# Side-chain substitutions in a minibinder against TsaE

The target was the tRNA threonylcarbamoyladenosine biosynthesis protein TsaE from Verrucomicrobiota.

Target sequence: MSILEELKAGICTGSAEETEALGARLAQALPDDVALALSGDLGSGKTTLVRGIAHGLGIRKSVTSPTYNIYTIYQGRRQLVHMDAYRLSDAHELDTLSIAEFLASPFLIAVEWPEHIPGFFEDYPCYSIELKLLEDHRHHLKLVQD

Starting binder sequence: DDPDAFPFLEIRRVRRDGRSYFAAEIETEDGDSYYLIFDARTADAVEVYDADDDGDLEDFFEILPPDPSNLKKLVRRIKREFRKFLRRLRR

Predicted starting complex, target first:
Amino acid sequence: MSILEELKAGICTGSAEETEALGARLAQALPDDVALALSGDLGSGKTTLVRGIAHGLGIRKSVTSPTYNIYTIYQGRRQLVHMDAYRLSDAHELDTLSIAEFLASPFLIAVEWPEHIPGFFEDYPCYSIELKLLEDHRHHLKLVQD
Amino acid sequence: DDPDAFPFLEIRRVRRDGRSYFAAEIETEDGDSYYLIFDARTADAVEVYDADDDGDLEDFFEILPPDPSNLKKLVRRIKREFRKFLRRLRR
Repeated sequence: MSILEELKAGICTGSAEETEALGARLAQALPDDVALALSGDLGSGKTTLVRGIAHGLGIRKSVTSPTYNIYTIYQGRRQLVHMDAYRLSDAHELDTLSIAEFLASPFLIAVEWPEHIPGFFEDYPCYSIELKLLEDHRHHLKLVQD
Repeated sequence: DDPDAFPFLEIRRVRRDGRSYFAAEIETEDGDSYYLIFDARTADAVEVYDADDDGDLEDFFEILPPDPSNLKKLVRRIKREFRKFLRRLRR
């Protein structure tokens, strides 16, 4: 069973290491040149999942939350673009589309807080994952759109 | 290397003395960090900082919330200056 099929059913992880391992598996399964929309509150594991994705792509640089960055681009086996839209708004959507000028196939664009820039996703095939922090401190991840 | 790929690129909006800039961070294969600074309104390349010798970005600029306004106008200049800078380092 592919990781995408497992995620459609929902996966619980009990540690950051498990979430990172999940990200590394996801990096291998996703098609080239897609966007990954990561929804969830603070502490839900979004950046941890992206760190795992980066590891799965062979990126050695530490992935940190990009809340104050417009975006960060890493190069591994695929280009990884990491965006945090928390502080962005609909008015910035045309300017955020300028990322296309920096893209080099094969790429993956990981977006935290994607609901703040919904128009961005019209130009890319998009996978959407919902992340939650459960009451027992486990994380739940579910692929809700592919 | 893909000539259109960036080995590492991080873009932030920053402010100094009331003026707004884009700060583009690059890293070399040796792990050295540099900041290329562009005026956010005119697109002029203003400064280059060596993070090891000159200091961190926060030592010279206030980091602003993300604001990609005018970034589209600057993209070709950023790409050109970044590639030019990388070629000088490879020498």

All structures, and all judgments of stronger, weaker or unchanged binding, were computed rather than measured.

## Trial 1: E10L and D67S

With E10L and D67S, the predicted interaction lost strength against the starting design. Binder Glu10, on the first strand, had hydrogen-bonded to target Asn69 and Thr72, while binder Asp67, in a loop, only grazed the target. A leucine side chain cannot make those bonds, a plausible cost, although the variant could not be placed reliably on the target.

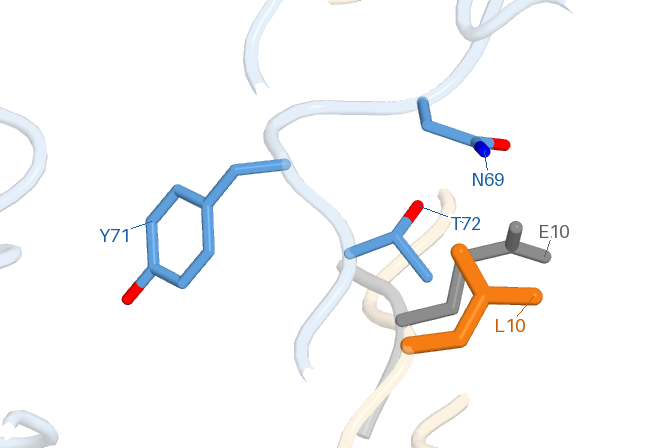
E10L, with the old side chain in gray, the new one in orange, and target Asn69, Tyr71 and Thr72 in blue. Here and below, any dashes link polar atoms that lie close in one sampled model; the text counts only contacts that most of the models share.

## Trial 2: F8L and D67E

The computed verdict on F8L with D67E was reduced binding. On the binder's first strand, Phe8 had rested against target Lys61, Thr72 and Tyr74. Leucine may cover that patch less well than a flat ring, but no dependable complex emerged, and lengthening the binder's peripheral Asp67 could also have mattered.

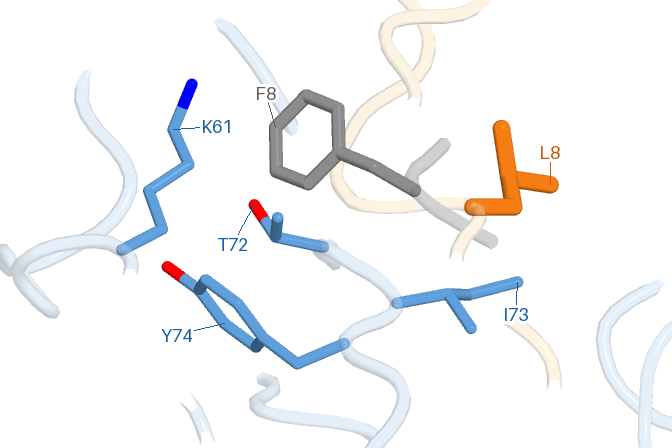
F8L beside target Lys61, Thr72, Ile73 and Tyr74.

## Trial 3: E10D and E27D

The predicted consequence of E10D and E27D for complex formation was a loss. Both kept the charge but shortened the side chain. Aspartate may have struggled to reproduce binder Glu10's hydrogen bonds, or the salt bridge from binder Glu27, on the second strand, to target Lys61. The new geometry was too uncertain to tell.

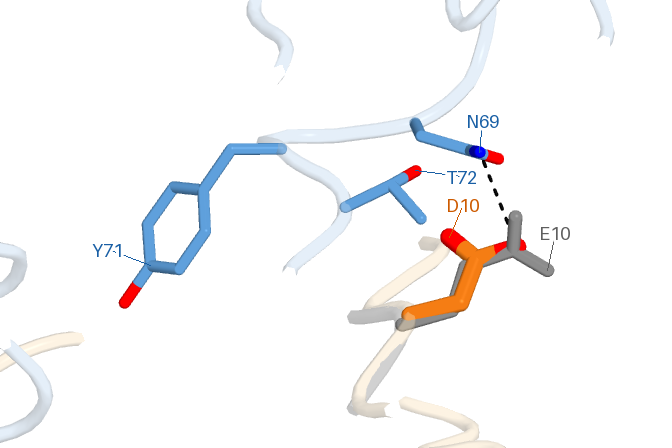
E10D near target Asn69, Tyr71 and Thr72.

## Trial 4: E10N and P65L

E10N and P65L sent predicted affinity up, and this variant became the current lead. Binder Asn10 kept the hydrogen bonds to target Asn69 and Thr72 with a neutral amide, so a shorter side chain could still reach them. In the binder's loop, Leu65 settled against target Tyr68 and Arg87, which proline had only brushed, and binder Arg12 also gained contact with target Tyr68. Either substitution could have supplied the benefit.

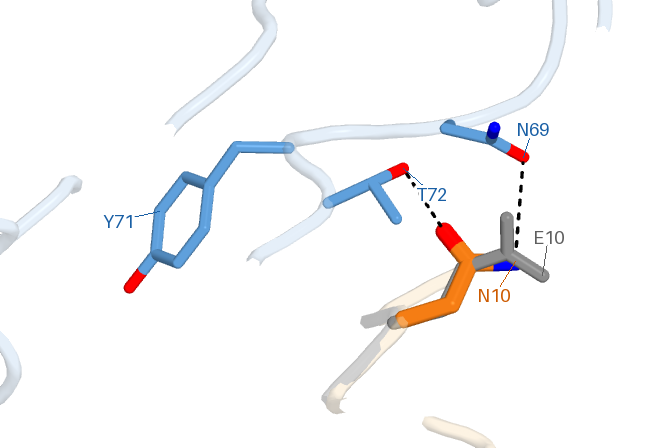
E10N near target Asn69, Tyr71 and Thr72.

## Trial 5: F6Y and L74A

With F6Y and L74A, the modelled interaction gained strength over the current lead, and both were carried forward. Binder loop residue 6 lay against target Phe102 with either ring, while binder helix residue 74 made no lasting target contact in either form.

Elsewhere, binder Leu71 reached target Leu97, and the salt bridge to target Glu101 passed from binder Arg76 to Lys79. A small resettling of the helix might explain the gain.

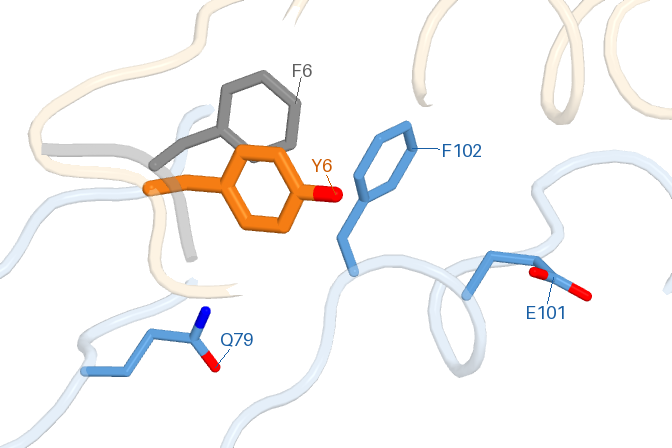
F6Y with target Gln79, Glu101 and Phe102.

## Trial 6: F8Y and N10E

For F8Y with N10E, the verdict was reduced predicted binding. Binder Tyr8 kept the phenylalanine's contacts, but the restored Glu10 hydrogen-bonded only to target Asn69, no longer to Thr72. That missing bond may have contributed, and a regained salt bridge between binder Arg76 and target Glu101 did not rescue the variant.

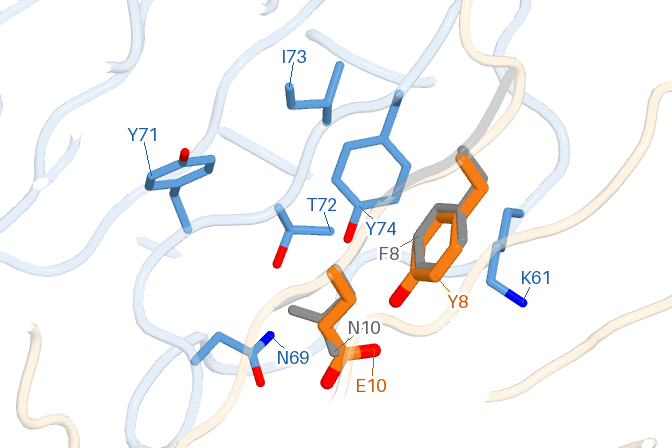
F8Y and N10E with target Lys61, Asn69, Tyr71, Thr72, Ile73 and Tyr74.

## Trial 7: Y6M and R12Y

Y6M and R12Y brought a computed loss in complex formation. Binder Met6 still met target Phe102, and binder Tyr12, on the first strand, touched target Tyr68 and Asn69 as arginine had. Binder Pro66 slipped away from target Thr67, but otherwise the contacts offered little explanation.

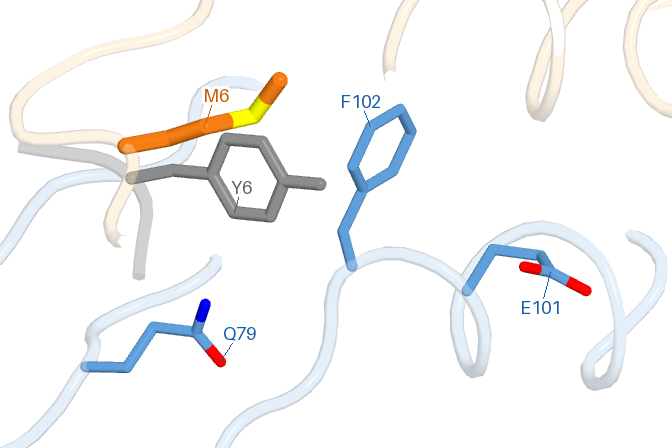
Y6M with target Gln79, Glu101 and Phe102.

## Trial 8: L9W and R13W

With L9W and R13W, predicted affinity went sharply down. Binder Leu9 had paired its backbone with target Ile73, strand to strand, and tucked its side chain against target Ile73 and Phe102. Binder Arg13 had scarcely reached target Ile70. Tryptophan was perhaps too bulky at position 9, though there was no trustworthy bound structure to check.

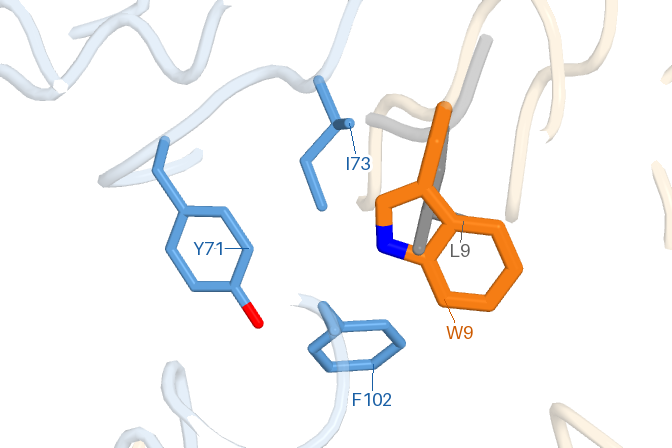
L9W among target Tyr71, Ile73 and Phe102.

## Trial 9: Y6F and F8Y

The variant with Y6F and F8Y roughly kept the predicted strength of the current lead, which stayed in place. Both binder rings retained their partners, although packing lapsed between binder Asn10 and target Thr72, and between binder Ile78 and target Phe102. The hydroxyl groups seemed to matter little, unless their effects cancelled. This also cast suspicion on N10E in trial 6.

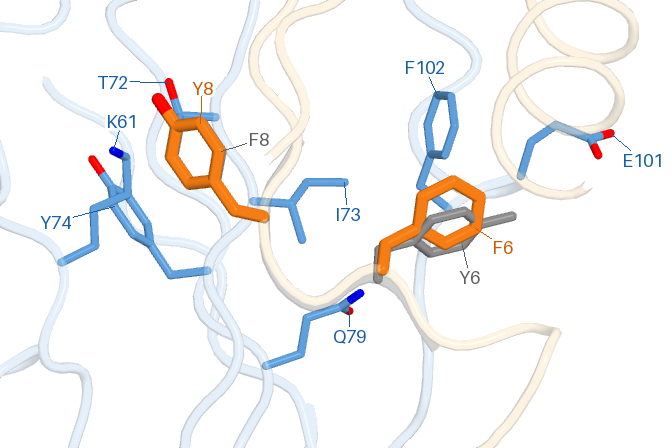
F8Y and Y6F with target Lys61, Thr72, Ile73, Tyr74, Gln79, Glu101 and Phe102.

## Trial 10: P7N and I78M

The computed verdict on P7N with I78M was improved binding, and both joined the current lead. At the start of the binder's first strand, Asn7 kept proline's backbone hydrogen bond with target Gln75. In the binder's helix, Met78 met target Phe102 as isoleucine had.

Their neighbours changed partners: binder Tyr6 moved from target Phe102 to Gln75, and binder Phe82 came against target Phe102. This repacking may have helped, but it could not be assigned to either substitution.

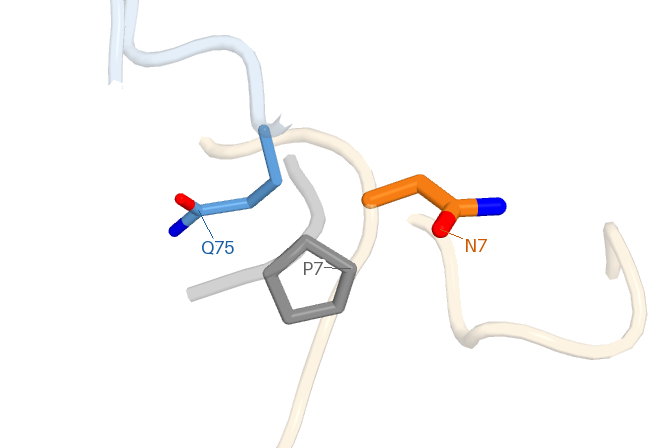
P7N beside target Gln75.

## Trial 11: R12G and E27K

The expected consequence of R12G and E27K for complex formation was a large loss. Without a side chain, binder Gly12 only skimmed target Tyr68, Asn69 and Ile70. Binder Lys27 gave up the salt bridge to target Lys61 and carried a like charge instead. Lost packing and charge reversal could both have contributed.

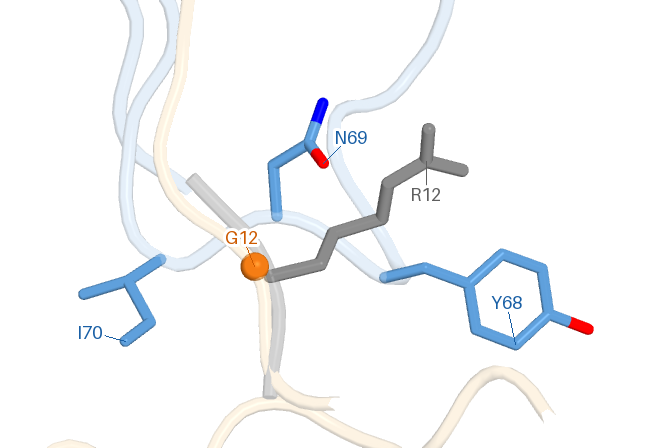
R12G near target Tyr68, Asn69 and Ile70.

## Trial 12: F8E and R12N

F8E and R12N drove predicted affinity far down. Binder Glu8 formed a salt bridge with target Lys61, and binder Asn12 hydrogen-bonded to target Asn69 and the Tyr68 backbone. However, Asn12 lacked arginine's packing against target Tyr68, and binder Pro66 left target Thr67 and Asn69. Polar groups must shed water to pair, so the new bonds probably could not repay the lost packing.

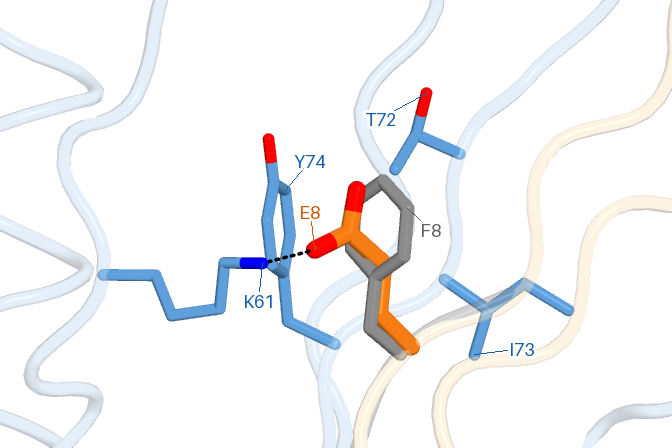
F8E beside target Lys61, Thr72, Ile73 and Tyr74.

## Trial 13: L9K and E27D

With L9K and E27D, the modelled interaction lost much of its strength against the current lead. No reliable arrangement of the complex was found. Binder Lys9 presumably brought a charge to the nonpolar patch at target Ile73 and Phe102, while binder Asp27 may have reached target Lys61 less easily than glutamate.

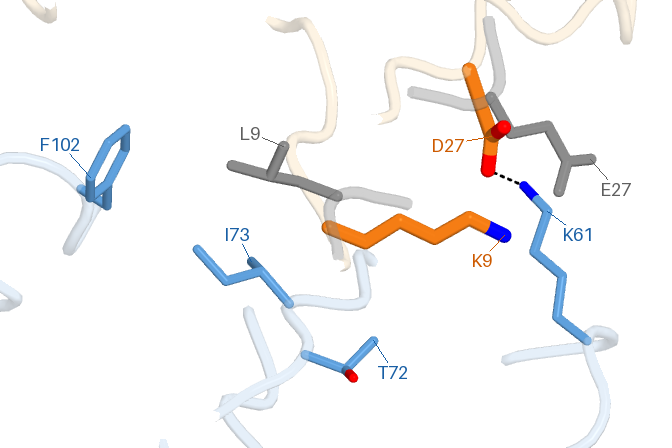
L9K and E27D with target Lys61, Thr72, Ile73 and Phe102.

## Trial 14: L9V and N70R

The verdict on L9V with N70R was weaker predicted binding. Binder Val9 kept the backbone bond to target Ile73 but lost leucine's packing against target Ile73 and Phe102. Binder loop residue 70 had no persistent target contact before or after, making valine's shorter reach the likelier cause.

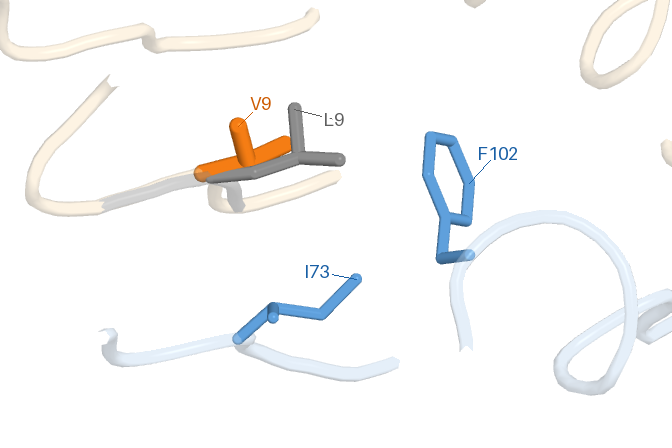
L9V with target Ile73 and Phe102.

## Trial 15: L9Y and F82W

L9Y and F82W produced a large computed loss in complex formation. Binder Tyr9 kept leucine's contacts, but neighbouring Phe8 lost target Thr72, and binder Asn10 lost its hydrogen bonds to target Asn69 and Thr72, although binder Arg12 gained one to that asparagine. In the helix, binder Trp82 no longer held target Phe102. Extra bulk at either site may have distorted the fit.

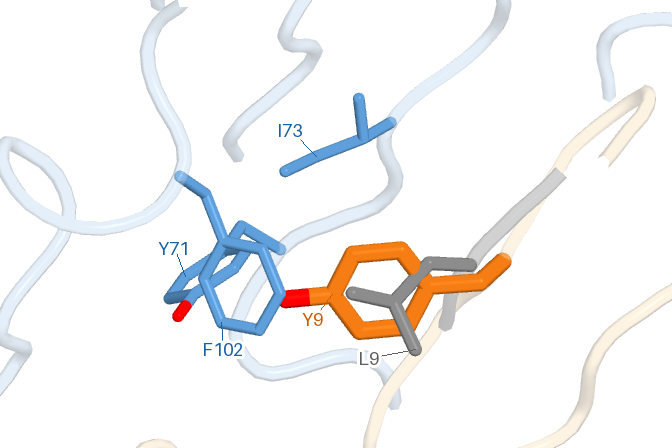
L9Y among target Tyr71, Ile73 and Phe102.

## Trial 16: F8D and E27Q

Predicted affinity fell steeply with F8D and E27Q. Binder Asp8 took over the salt bridge to target Lys61, which the neutral Gln27 hardly reached, but it lost the ring's contact with target Thr72. Binder Asn10's hydrogen bonds to the target also disappeared. As in trial 12, an ion pair appeared to be a poor replacement for an aromatic surface.

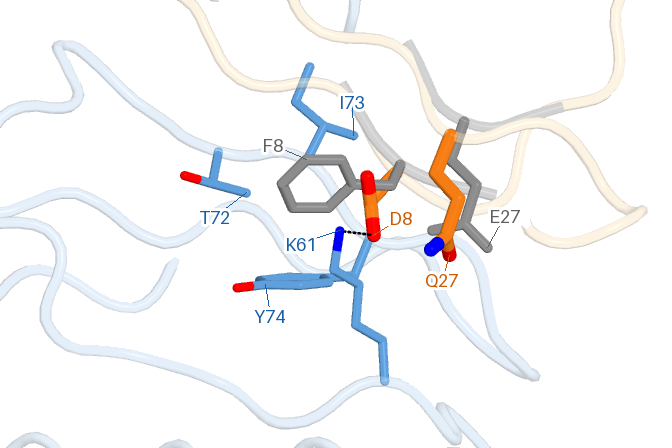
F8D and E27Q with target Lys61, Thr72, Ile73 and Tyr74.

## Trial 17: Y6F and F22Y

With Y6F and F22Y, the predicted interaction was far weaker than the current lead's. Binder residue 6 moved from target Gln75 to Ile73 and Phe102, while binder Phe82 lost target Phe102. On the second strand, binder Tyr22 still lay against target Ile70. Y6F had seemed tolerable in trial 9, so either the repacking in trial 10 had made Tyr6 more important, or the new hydroxyl at position 22 may have suited its nonpolar partner poorly.

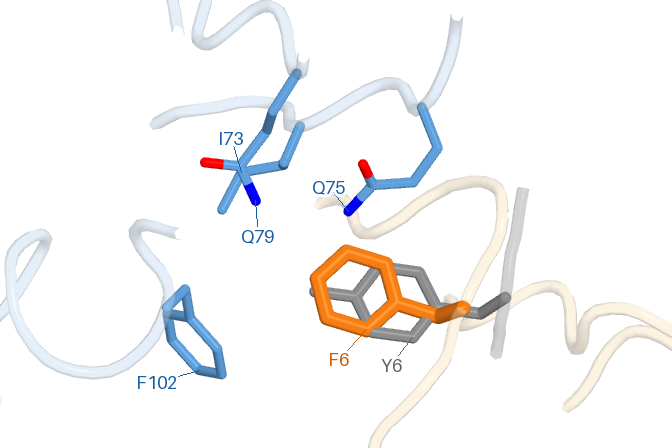
Y6F with target Ile73, Gln75, Gln79 and Phe102.

## Trial 18: L64D and L65E

The computed verdict on L64D with L65E was greatly reduced binding. Binder residue 64 only brushed target Tyr68 in either form. Binder Glu65 gained a salt bridge to target Arg87 but lost leucine's contact with target Tyr68. Binder Pro66 and Pro68 also lost packing, suggesting that the adjacent acids unsettled the loop.

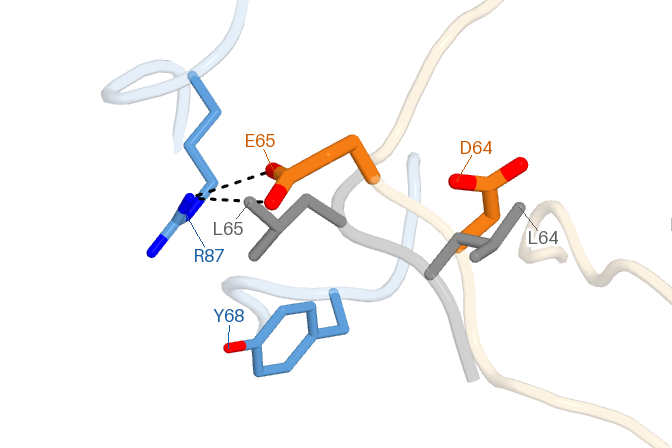
L65E and L64D near target Tyr68 and Arg87.

## What this target wants from a binder

The best design came from trial 10 and carried F6Y, P7N, E10N, P65L, L74A and I78M. It was predicted to bind far better than the start, with a confidently modelled interface.

Final binder sequence: DDPDAYNFLNIRRVRRDGRSYFAAEIETEDGDSYYLIFDARTADAVEVYDADDDGDLEDFFEILLPDPSNLKKAVRRMKREFRKFLRRLRR

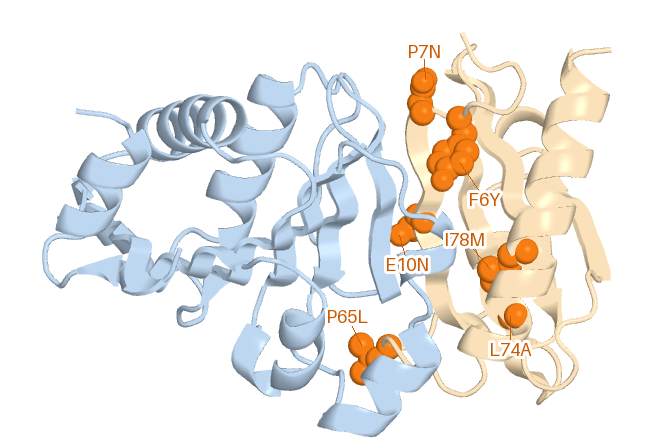
The final complex, with the target in pale blue, the binder in pale orange and side chains that differ from the start as orange spheres.

The predictions favored a binder strand paired with the backbone of target Ile70, Tyr71, Ile73 and Gln75. Because substitutions came in pairs, individual preferences remained inferences. Binder position 8 did best with an aromatic ring over target Lys61, Thr72 and Tyr74, position 9 with leucine against target Ile73 and Phe102, and position 10 with a neutral amide bonding to target Asn69 and Thr72. The models also favored keeping binder Arg12 against target Tyr68, binder Phe22 against target Ile70, and binder Glu27 opposite target Lys61.

Elsewhere, they favored nonpolar packing: binder Leu65 and Pro66 against target Tyr68 and Arg87, and binder Ile11, Val75, Met78 and Phe82 around target Phe102, with binder Tyr6 beside target Gln75.

They disfavored variants with smaller, bulkier or charged replacements for binder Leu9, or with binder Glu27 shortened, neutralized or reversed in charge. Variants that traded packing for a salt bridge, at binder position 8 or 65, were consistently predicted to bind far worse.